Nanobody design review: peptidoglycan-associated lipoprotein

The target was peptidoglycan-associated lipoprotein from Betaproteobacteria.

Target sequence: MSTTSRFAIIAALAVLAGCHQAAKTPENAGMAPTPSSETVATVTADDLDNPNSPLAKRSVYFDFDNYSVKPEYQSLLQAHADYLRSHPARHVLIQGNTDERGTSEYNLALGERRSQAVMSALETLGVPATQLEAVSLGKEKPVALGHDEDAWAQNRRADLVYR

Starting nanobody, numbered sequentially along the chain: QVQLQESGGGLVQAGESLRLSCAASGGTSSIRTIGWFRQAPGKEREFVASIIPVVDVRYAMDFVKGRFTISRDNSKNTLYLQMNSLKPEDTAVYYCAAGVRYRSIGSADGMDYWGQGTQVTVSS

Structure prediction before any mutation:
């Protein structure tokens, strides 16, 4: 409980900087010695959080009863592999999922094969195994609840979950 | 390192309920999966149910769905198996097991730590 309040204090810094750094600036800006840029550029945009990046797509979909990664996902997996190789502290949990058809035991195994297939694809693209883990969710976490192909297709997937 | 201790087993009549507990201690931050297996006399140990705590995903095999419920408390150190509508076929030694990897969740070979087991006997 007590640790929570200390973080709130930090947030009060708006003190700054409304100054966009650009900053070096200033010999003629009416403000003489502008304070040069301090170490204010601590904000680093991470491409992982960019919605326009290929990294915004986090799912690979599969055909019924299949665990082969389709060729159309090659560029997606390459983008994630490039990111992971340049960010060795990042880890991914690859979560394999199935649609509702079949037993829980069958779908546990199928989900494991799907997550393993994506993990193997990333390893082939040069991602160290130490950055990757694969787990099966079987049919237990559907994203679509219908009993038709539209719902089932959405559930036949492996998700890349960054940690 | 990780230590698991089951409790709550016993003798019950068919149709009754029983709740098993598994206390986990020692190095528990390394646990990725935790669950229950059972072994009837003369049979191989079989998977019953598990939890993946980080995503709160819970499995139970189809043969116990609707009757058995797996849960854990907020302390993260105790796993439960609530067993309702017990049948004589549920008679077995029940084992708590924990794995330090996410792979092989439904396989005994994927588990790194095991408890001593607790006997459940369902009569009639």
């Amino acid at each position: 409980m007590s640790t929570t309040s200390r973080f709130a204090i930090i947030a009060a810094l708006a003190v700054l900087a409304g100054c966009h750094q650009a900053a070096k600036t200033p010999e003629n800006a009416g403000m003489a010695p502008t304070p040069s840029s301090e170490t204010v550029a601590t904000v680093t945009a991470d491409d992982l959080d960019n919605p326009n990046s290929p990294l915004a797509k986090r799912s690979v979909y599969f055909d019924f009863d299949n665990y082969s990664v389709k060729p159309e996902y090659q560029s997606l997996l390459q983008a994630h592999a490039d990111y992971l190789r340049s960010h060795p502290a990042r880890h991914v949990l690859i979560q394999g999922n199935t649609d509702e058809r079949g037993t829980s035991e069958y779908n546990l195994a199928l989900g494991e094969r799907r997550s393993q297939a994506v993990m193997s694809a990333l390893e082939t693209l040069g991602v160290p195994a130490t950055q990757l883990e694969a787990v099966s969710l079987g049919k237990e976490k559907p994203v679509a609840l219908g009993h038709d192909e539209d719902a089932w297709a959405q559930n036949r997937r492996a998700d890349l979950v960054y940690r | 390192q990780v230590q698991l201790q089951e409790s709550g087993g016993g003798l019950v009549q068919a149709g009754e309920s029983l709740r098993l507990s598994c206390a986990a201690s020692g190095g528990t931050s390394s646990i990725r999966t935790i669950g229950w297996f059972r072994q009837a006399p003369g049979k191989e140990r079989e998977f019953v149910a598990s939890i993946i705590p980080v995503v709160d995903v819970r499995y139970a095999m189809d043969f116990v769905k609707g009757r058995f419920t797996i849960s854990r408390d907020n302390s993260k150190n105790t796993l439960y198996l609530q067993m309702n509508s017990l049948k004589p076929e549920d008679t077995a030694v029940y084992y708590c097991a924990a794995g330090v990897r996410y792979r092989s969740i439904g396989s005994a070979d994927g588990m790194d730590y095991w408890g001593q087991g607790t006997q459940v006997t369902v009569s009639s």

All structures and binding changes were predicted by computation, and none was measured.

1. Arg32Lys with Ser104Gly was expected to strengthen the complex relative to the starting nanobody. In CDR1, lysine kept the arginine's salt bridge to target Glu133. In CDR3, glycine kept the hydrogen bond to target Glu112, which came from the backbone and needed no side chain. CDR2 also gained contacts, with Val54 settling against target Leu93 and the Asp56 backbone bonding to target Lys141. Neither mutation could be credited separately, and both were carried forward as the template, the best design so far.

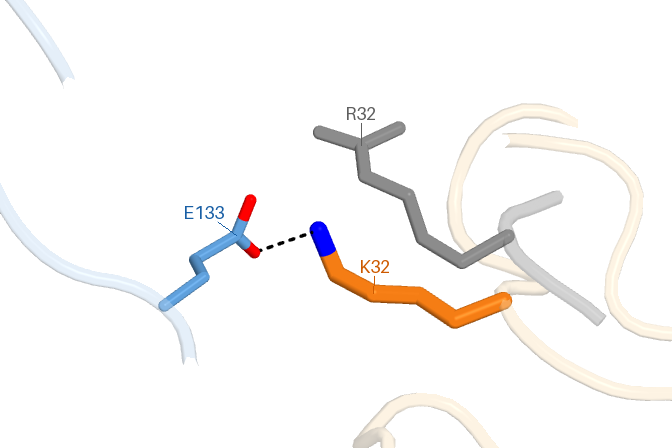
Arg32Lys beside target Glu133, with the old side chain in gray, the new one in orange and the target in blue. Throughout, dashed lines are the polar contacts of just the one model drawn; the text counts only contacts that most of the models share.

2. Ile105Pro, in CDR3, seemed to hurt predicted binding severely. The isoleucine had rested against Leu108 on a target helix, whereas the proline variant could not be placed reliably on the target. Proline restricts the backbone and lacks an amide hydrogen, so it may have distorted the loop next to Gly104's bond with target Glu112. The template was retained.

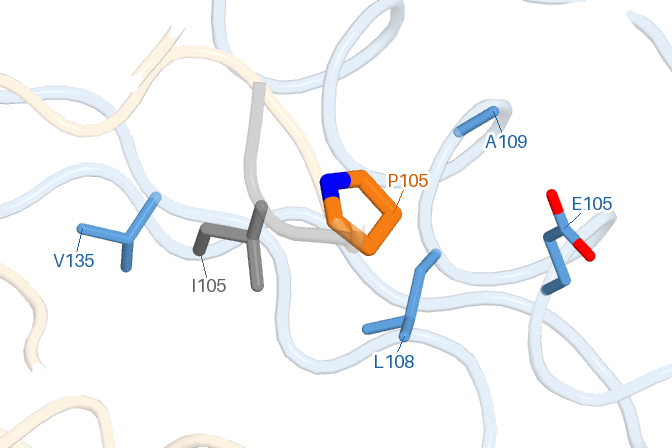
Ile105Pro with target Glu105, Leu108, Ala109 and Val135.

3. The design carrying Tyr59Gly, Arg103Tyr and Gly104His was modelled to associate far less readily than the template. Tyr59 in CDR2 had contacted target Leu108, Leu137 and Glu140 and hydrogen-bonded to the backbone of Ser136 and Leu137. In CDR3, Arg103 had grazed target Glu112 and Gln116, and Gly104 had bonded to Glu112. No dependable bound structure emerged. A gap at binder position 59 or crowding at 104 were possible causes, but the effects could not be separated.

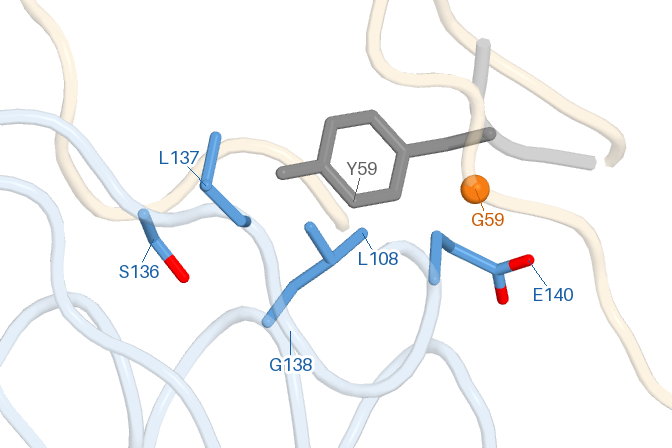
Tyr59Gly with target Leu108, Ser136, Leu137 and Glu140.

4. The combination of Val55Phe, Tyr59Thr and Ile105Ser was about neutral for predicted binding. In CDR2, Phe55 kept target Leu137, exchanged Gln95 for Leu93 and Val135, and added a backbone bond to Lys141. Thr59 gave up the tyrosine's hydrogen bonds and lay against target Ser104, Glu105 and Leu108, while Ser105 only skimmed target Leu108 and Glu112. Binder Ile52, Val54 and Asp56 also lost contacts. Gains and losses may have cancelled, and the mutations were not kept.

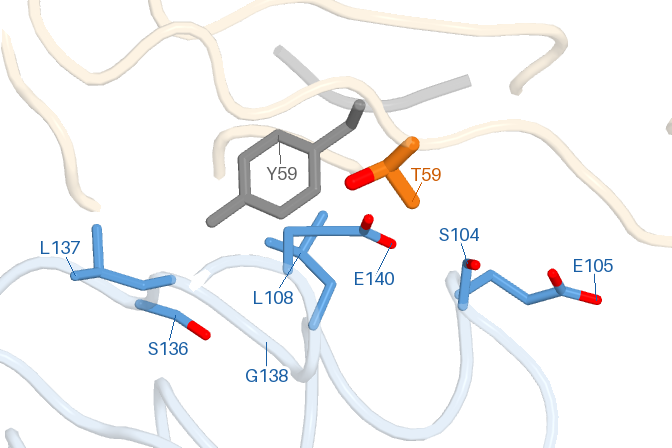
Tyr59Thr with target Ser104, Glu105, Leu108, Leu137 and Glu140.

5. With Asp56His, Gly104Met and Gly106Leu, the computed bond with the target was far weaker than in the template. His56 lost the backbone hydrogen bond to target Lys141, along with a negative charge suited to that lysine. Met104 preserved the bond to target Glu112, and Leu106 made fuller contact with target Leu108 than glycine had. Elsewhere, Val57 left target Leu137, and framework Asp62 traded a bond to target Ser104 for contacts with Glu105. The added bulk may have shifted the binder, though no single mutation could be blamed.

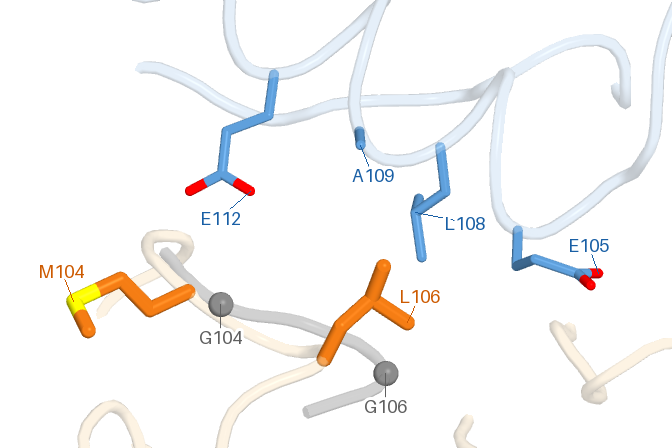
Gly106Leu and Gly104Met with target Glu105, Leu108, Ala109 and Glu112.

6. Tyr59Val was expected to strengthen the complex. Valine stayed against target Leu108 and Glu140 but gave up the contact with Leu137 and the hydrogen bonds to the target backbone. Binder Ile52 also parted from target Val135. These losses did not explain the improvement, although a compact, branched side chain may have let the surrounding surfaces fit more comfortably than the ring allowed. This design became the template.

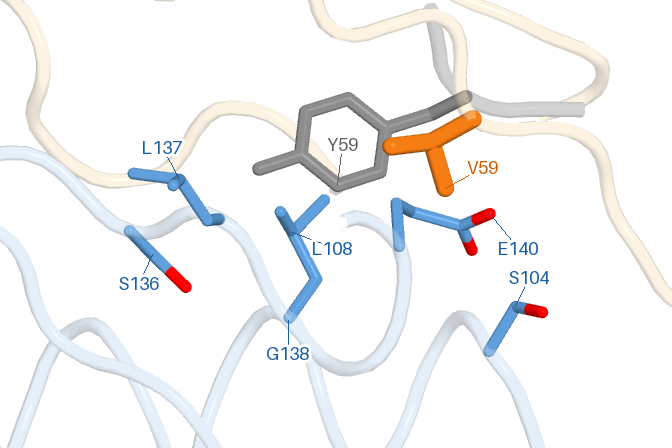
Tyr59Val with target Ser104, Leu108, Ser136, Leu137 and Glu140.

7. Pro53Leu seemed to matter little for predicted binding. Neither residue at this CDR2 position made lasting contact with the target. Binder Asp62 gained a salt bridge to target Lys139 but left Thr103, Val55 left target Gln95, and Asp56 lost its backbone bond to target Lys141. These indirect changes brought no clear benefit, so the template kept its proline.

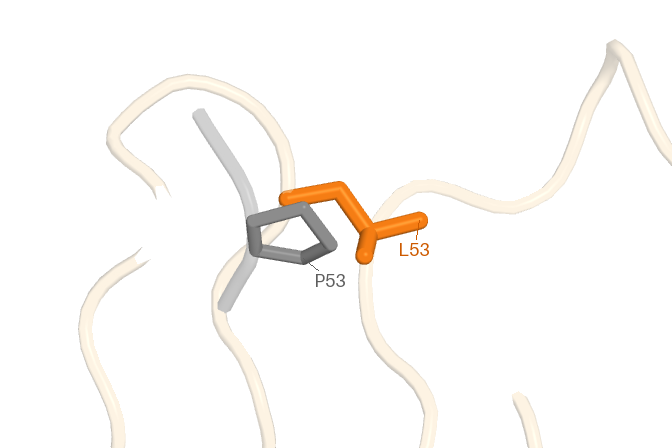
Pro53Leu, with no target residue near enough to be drawn.

8. The design carrying Arg103Tyr, Ile105Val and Gly106Ser was modelled to associate more readily than the template. Tyr103 lay against target Glu112 and Gln116, which arginine had hardly reached. Val105 retained target Leu108 and added a backbone hydrogen bond to Glu112. Ser106 met target Glu105, where glycine had only brushed Leu108, and Val59 moved from target Leu108 to Ser104. CDR3 apparently fitted the helix more closely, though the credit belonged to the group. All three mutations entered the template.

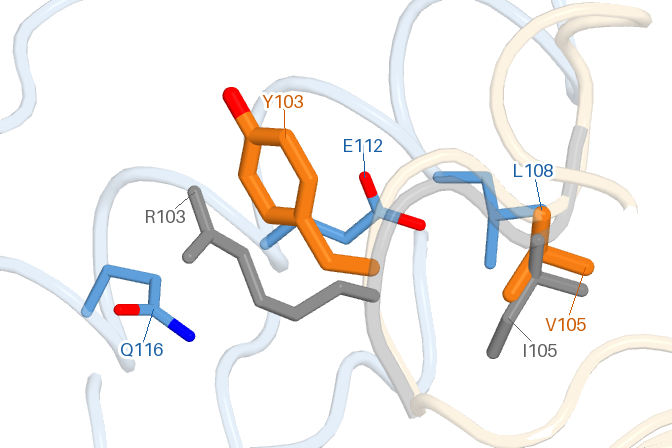
Ile105Val and Arg103Tyr with target Leu108, Glu112 and Gln116.

9. The Val59Tyr mutation greatly hurt predicted binding. Valine had touched target Ser104 and Glu140. The restored tyrosine covered target Leu108, Leu137 and Glu140 and recovered its bonds to the target backbone, and Ile52 returned to target Val135. However, framework Phe47 left target Glu105, Asp56 lost a salt bridge to target Lys141, and Asp62 lost its bond to the backbone of target Ser104. As in design 6, valine was preferred, here perhaps because the ring made its contacts at its neighbours' expense.

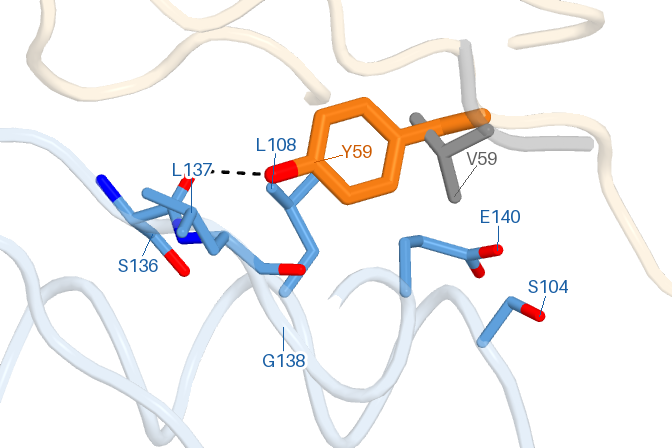
Val59Tyr with target Ser104, Leu108, Ser136, Leu137 and Glu140.

10. In the Val55Asp variant, the computed bond with the target was far weaker than in the template. Valine had nestled among target Gln95, Val135 and Leu137, a largely nonpolar patch. The variant gave no trustworthy bound arrangement, so its contacts were unknown. A likely cause was the cost of removing a carboxylate from water to bury it against hydrophobic side chains.

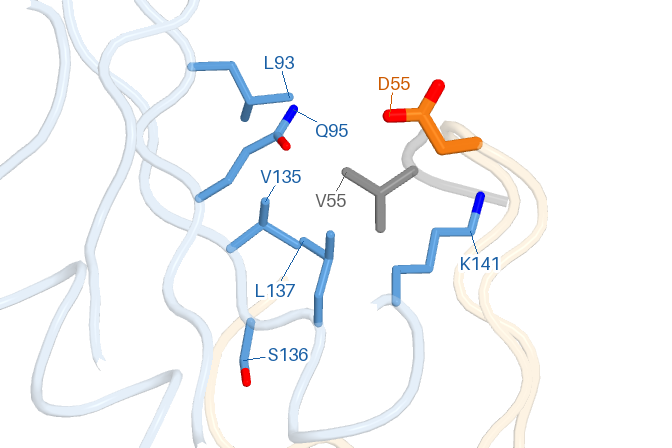
Val55Asp laid onto the template's pose, with target Leu93, Gln95, Val135 and Leu137.

11. Val54Ile, Arg58Gln and Ser106Met together were expected to weaken the complex. The CDR2 mutations changed little locally: Ile54 still met target Leu93, and Gln58, like arginine, scarcely reached target Glu140. Met106 kept target Glu105 and added Leu108. Meanwhile, Val59 exchanged target Glu140 for Leu108, Phe47 left target Glu105, and Asp62 lost its bond to the backbone of target Ser104. The longer methionine may have displaced the framework, but it was not tested alone.

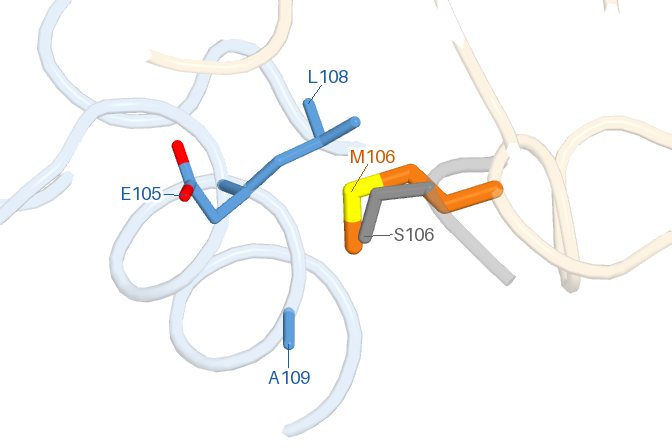
Ser106Met with target Glu105, Leu108 and Ala109.

12. Val55Ser, Val59Lys and Val105Tyr seemed to hurt predicted binding badly. Val55 had covered the patch around target Val135, Val59 had met target Ser104 and Glu140, and Val105 had engaged target Leu108 and Glu112. With these compact nonpolar residues replaced by polar, charged and bulky ones respectively, the binder's position became uncertain. Poorer packing was plausible, but the responsible mutation could not be identified.

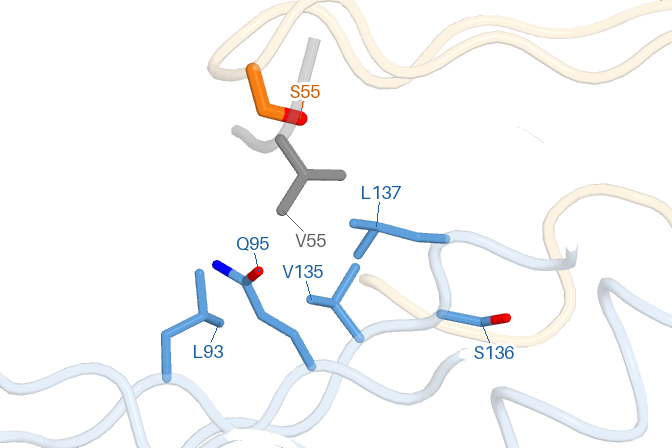
Val55Ser laid onto the template's pose, with target Leu93, Gln95, Val135 and Leu137.

13. The design carrying Val57Asn, Tyr102Asn and Gly104Lys was modelled to associate much less readily than the template. In CDR2, Asn57 kept target Leu137 and Lys141 but lost Glu140. In CDR3, Asn102 made no stable contact where tyrosine had covered target Glu133 and Val135. Lys104 touched target Glu112 without the former backbone bond, and formed no salt bridge despite its charge. Binder Ile52 and Tyr103 gained contacts on the target's strands, while Phe47, Val54 and Val55 each lost packing, suggesting a broadly rearranged interface.

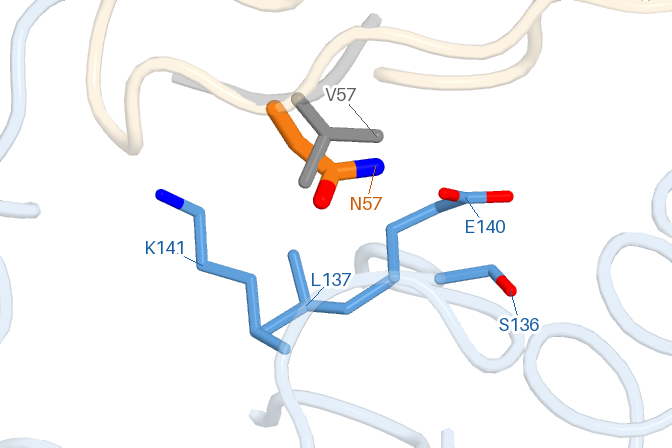
Val57Asn with target Ser136, Leu137, Glu140 and Lys141.

14. The Gly104Ser mutation hurt predicted binding. Serine preserved the backbone bond to target Glu112, but Phe47 lost target Glu105 and Asp62 lost its hydrogen bonds to target Ser104. This reversal isolated a preference for glycine in the template, which kept it. Glycine's small size or backbone freedom may have allowed CDR3 and the framework to engage the helix together.

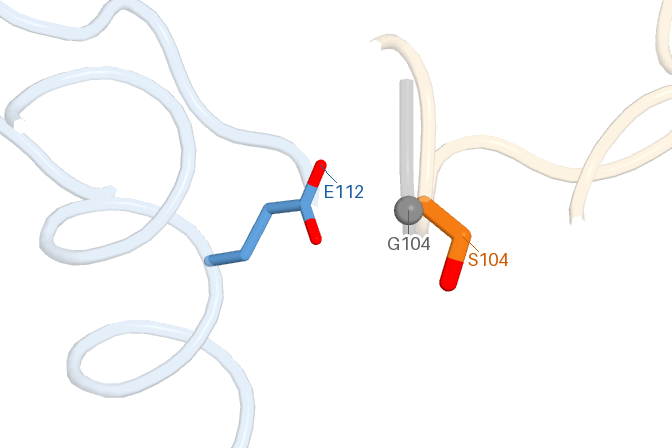
Gly104Ser beside target Glu112.

15. In the Lys32Asn variant, the computed bond with the target was much weaker than in the template. The shorter, neutral asparagine lost the salt bridge to target Glu133 and found no steady partner. Val59 gained target Leu108, and like-charge pairings of Asp62 with target Glu105 and framework Lys65 with target Lys139 disappeared, yet this did not compensate. The CDR1 salt bridge therefore appeared to be an important anchor.

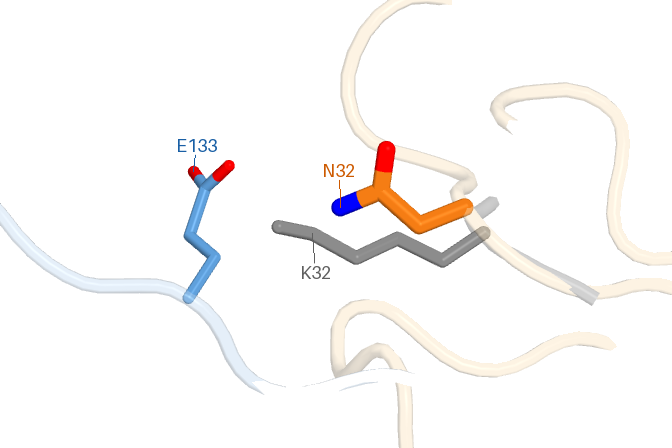
Lys32Asn beside target Glu133.

16. Lys32Trp with Asp56Ser was expected to weaken the complex greatly. Lys32 had paired with target Glu133, and Asp56 had held target Lys141 through a salt bridge and a backbone bond. The variant could not be positioned with confidence. Removing both charges was a plausible cause, consistent with design 15, although tryptophan's bulk may also have contributed. The template stayed unchanged.

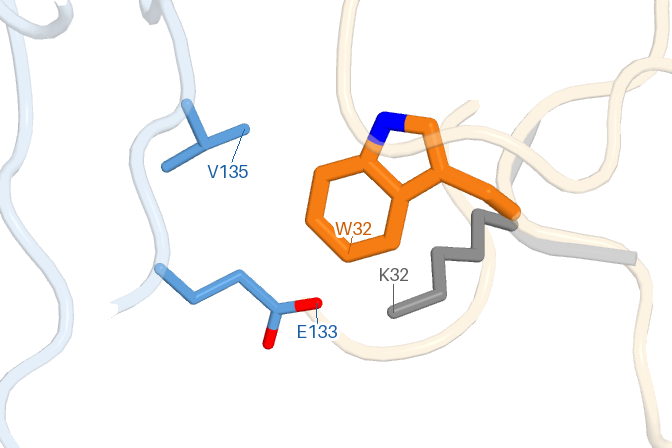
Lys32Trp laid onto the template's pose, with target Glu133 and Val135.

The best design overall was design 8, which carried Arg32Lys, Tyr59Val, Arg103Tyr, Ser104Gly, Ile105Val and Gly106Ser. It was predicted to bind far better than the starting nanobody, and its interface was modelled with confidence.

Final sequence: QVQLQESGGGLVQAGESLRLSCAASGGTSSIKTIGWFRQAPGKEREFVASIIPVVDVRVAMDFVKGRFTISRDNSKNTLYLQMNSLKPEDTAVYYCAAGVRYYGVSSADGMDYWGQGTQVTVSS

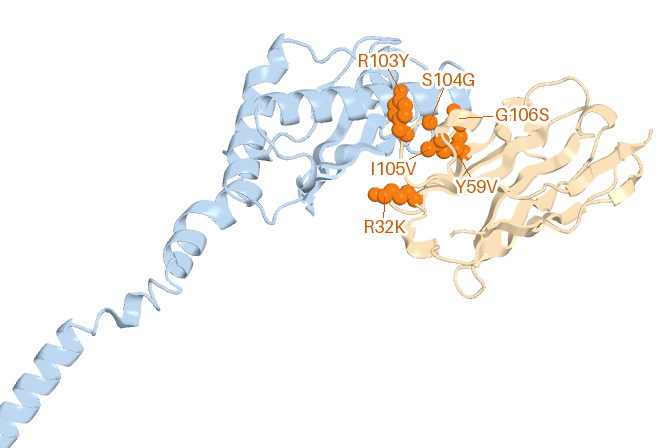
The whole final complex, with the target in pale blue, the binder in pale orange and the side chains that differ from the start as orange spheres.

On the target's strands and adjoining loop, the predictions favored nonpolar packing supported by complementary charges. Binder Lys32 paired with target Glu133, and Asp56 with target Lys141, although only position 32 was tested alone. Binder Val54, Val55, Val57 and Tyr102 covered the patch formed by target Leu93, Val135 and Leu137. At binder position 59, compact valine was preferred to tyrosine in both backgrounds tested, despite the tyrosine's richer contacts.

Along the target helix, the predictions favored glycine at binder position 104 and, as a group, aromatic Tyr103, compact Val105 and small Ser106, with the CDR3 backbone bonding to target Glu112. The framework also took part: Phe47 met target Glu105, Asp62 bonded to target Ser104, and Lys65 paired with target Glu140. Loss of the Phe47 and Asp62 contacts accompanied several poorer designs.

The clearest changes to avoid in the binder were loss of the positive charge at 32, aspartate at 55, a return to tyrosine at 59 or serine at 104, and proline at 105. Large side chains at 104 or 106 also looked unfavorable in the predictions, though they were only tried alongside other mutations.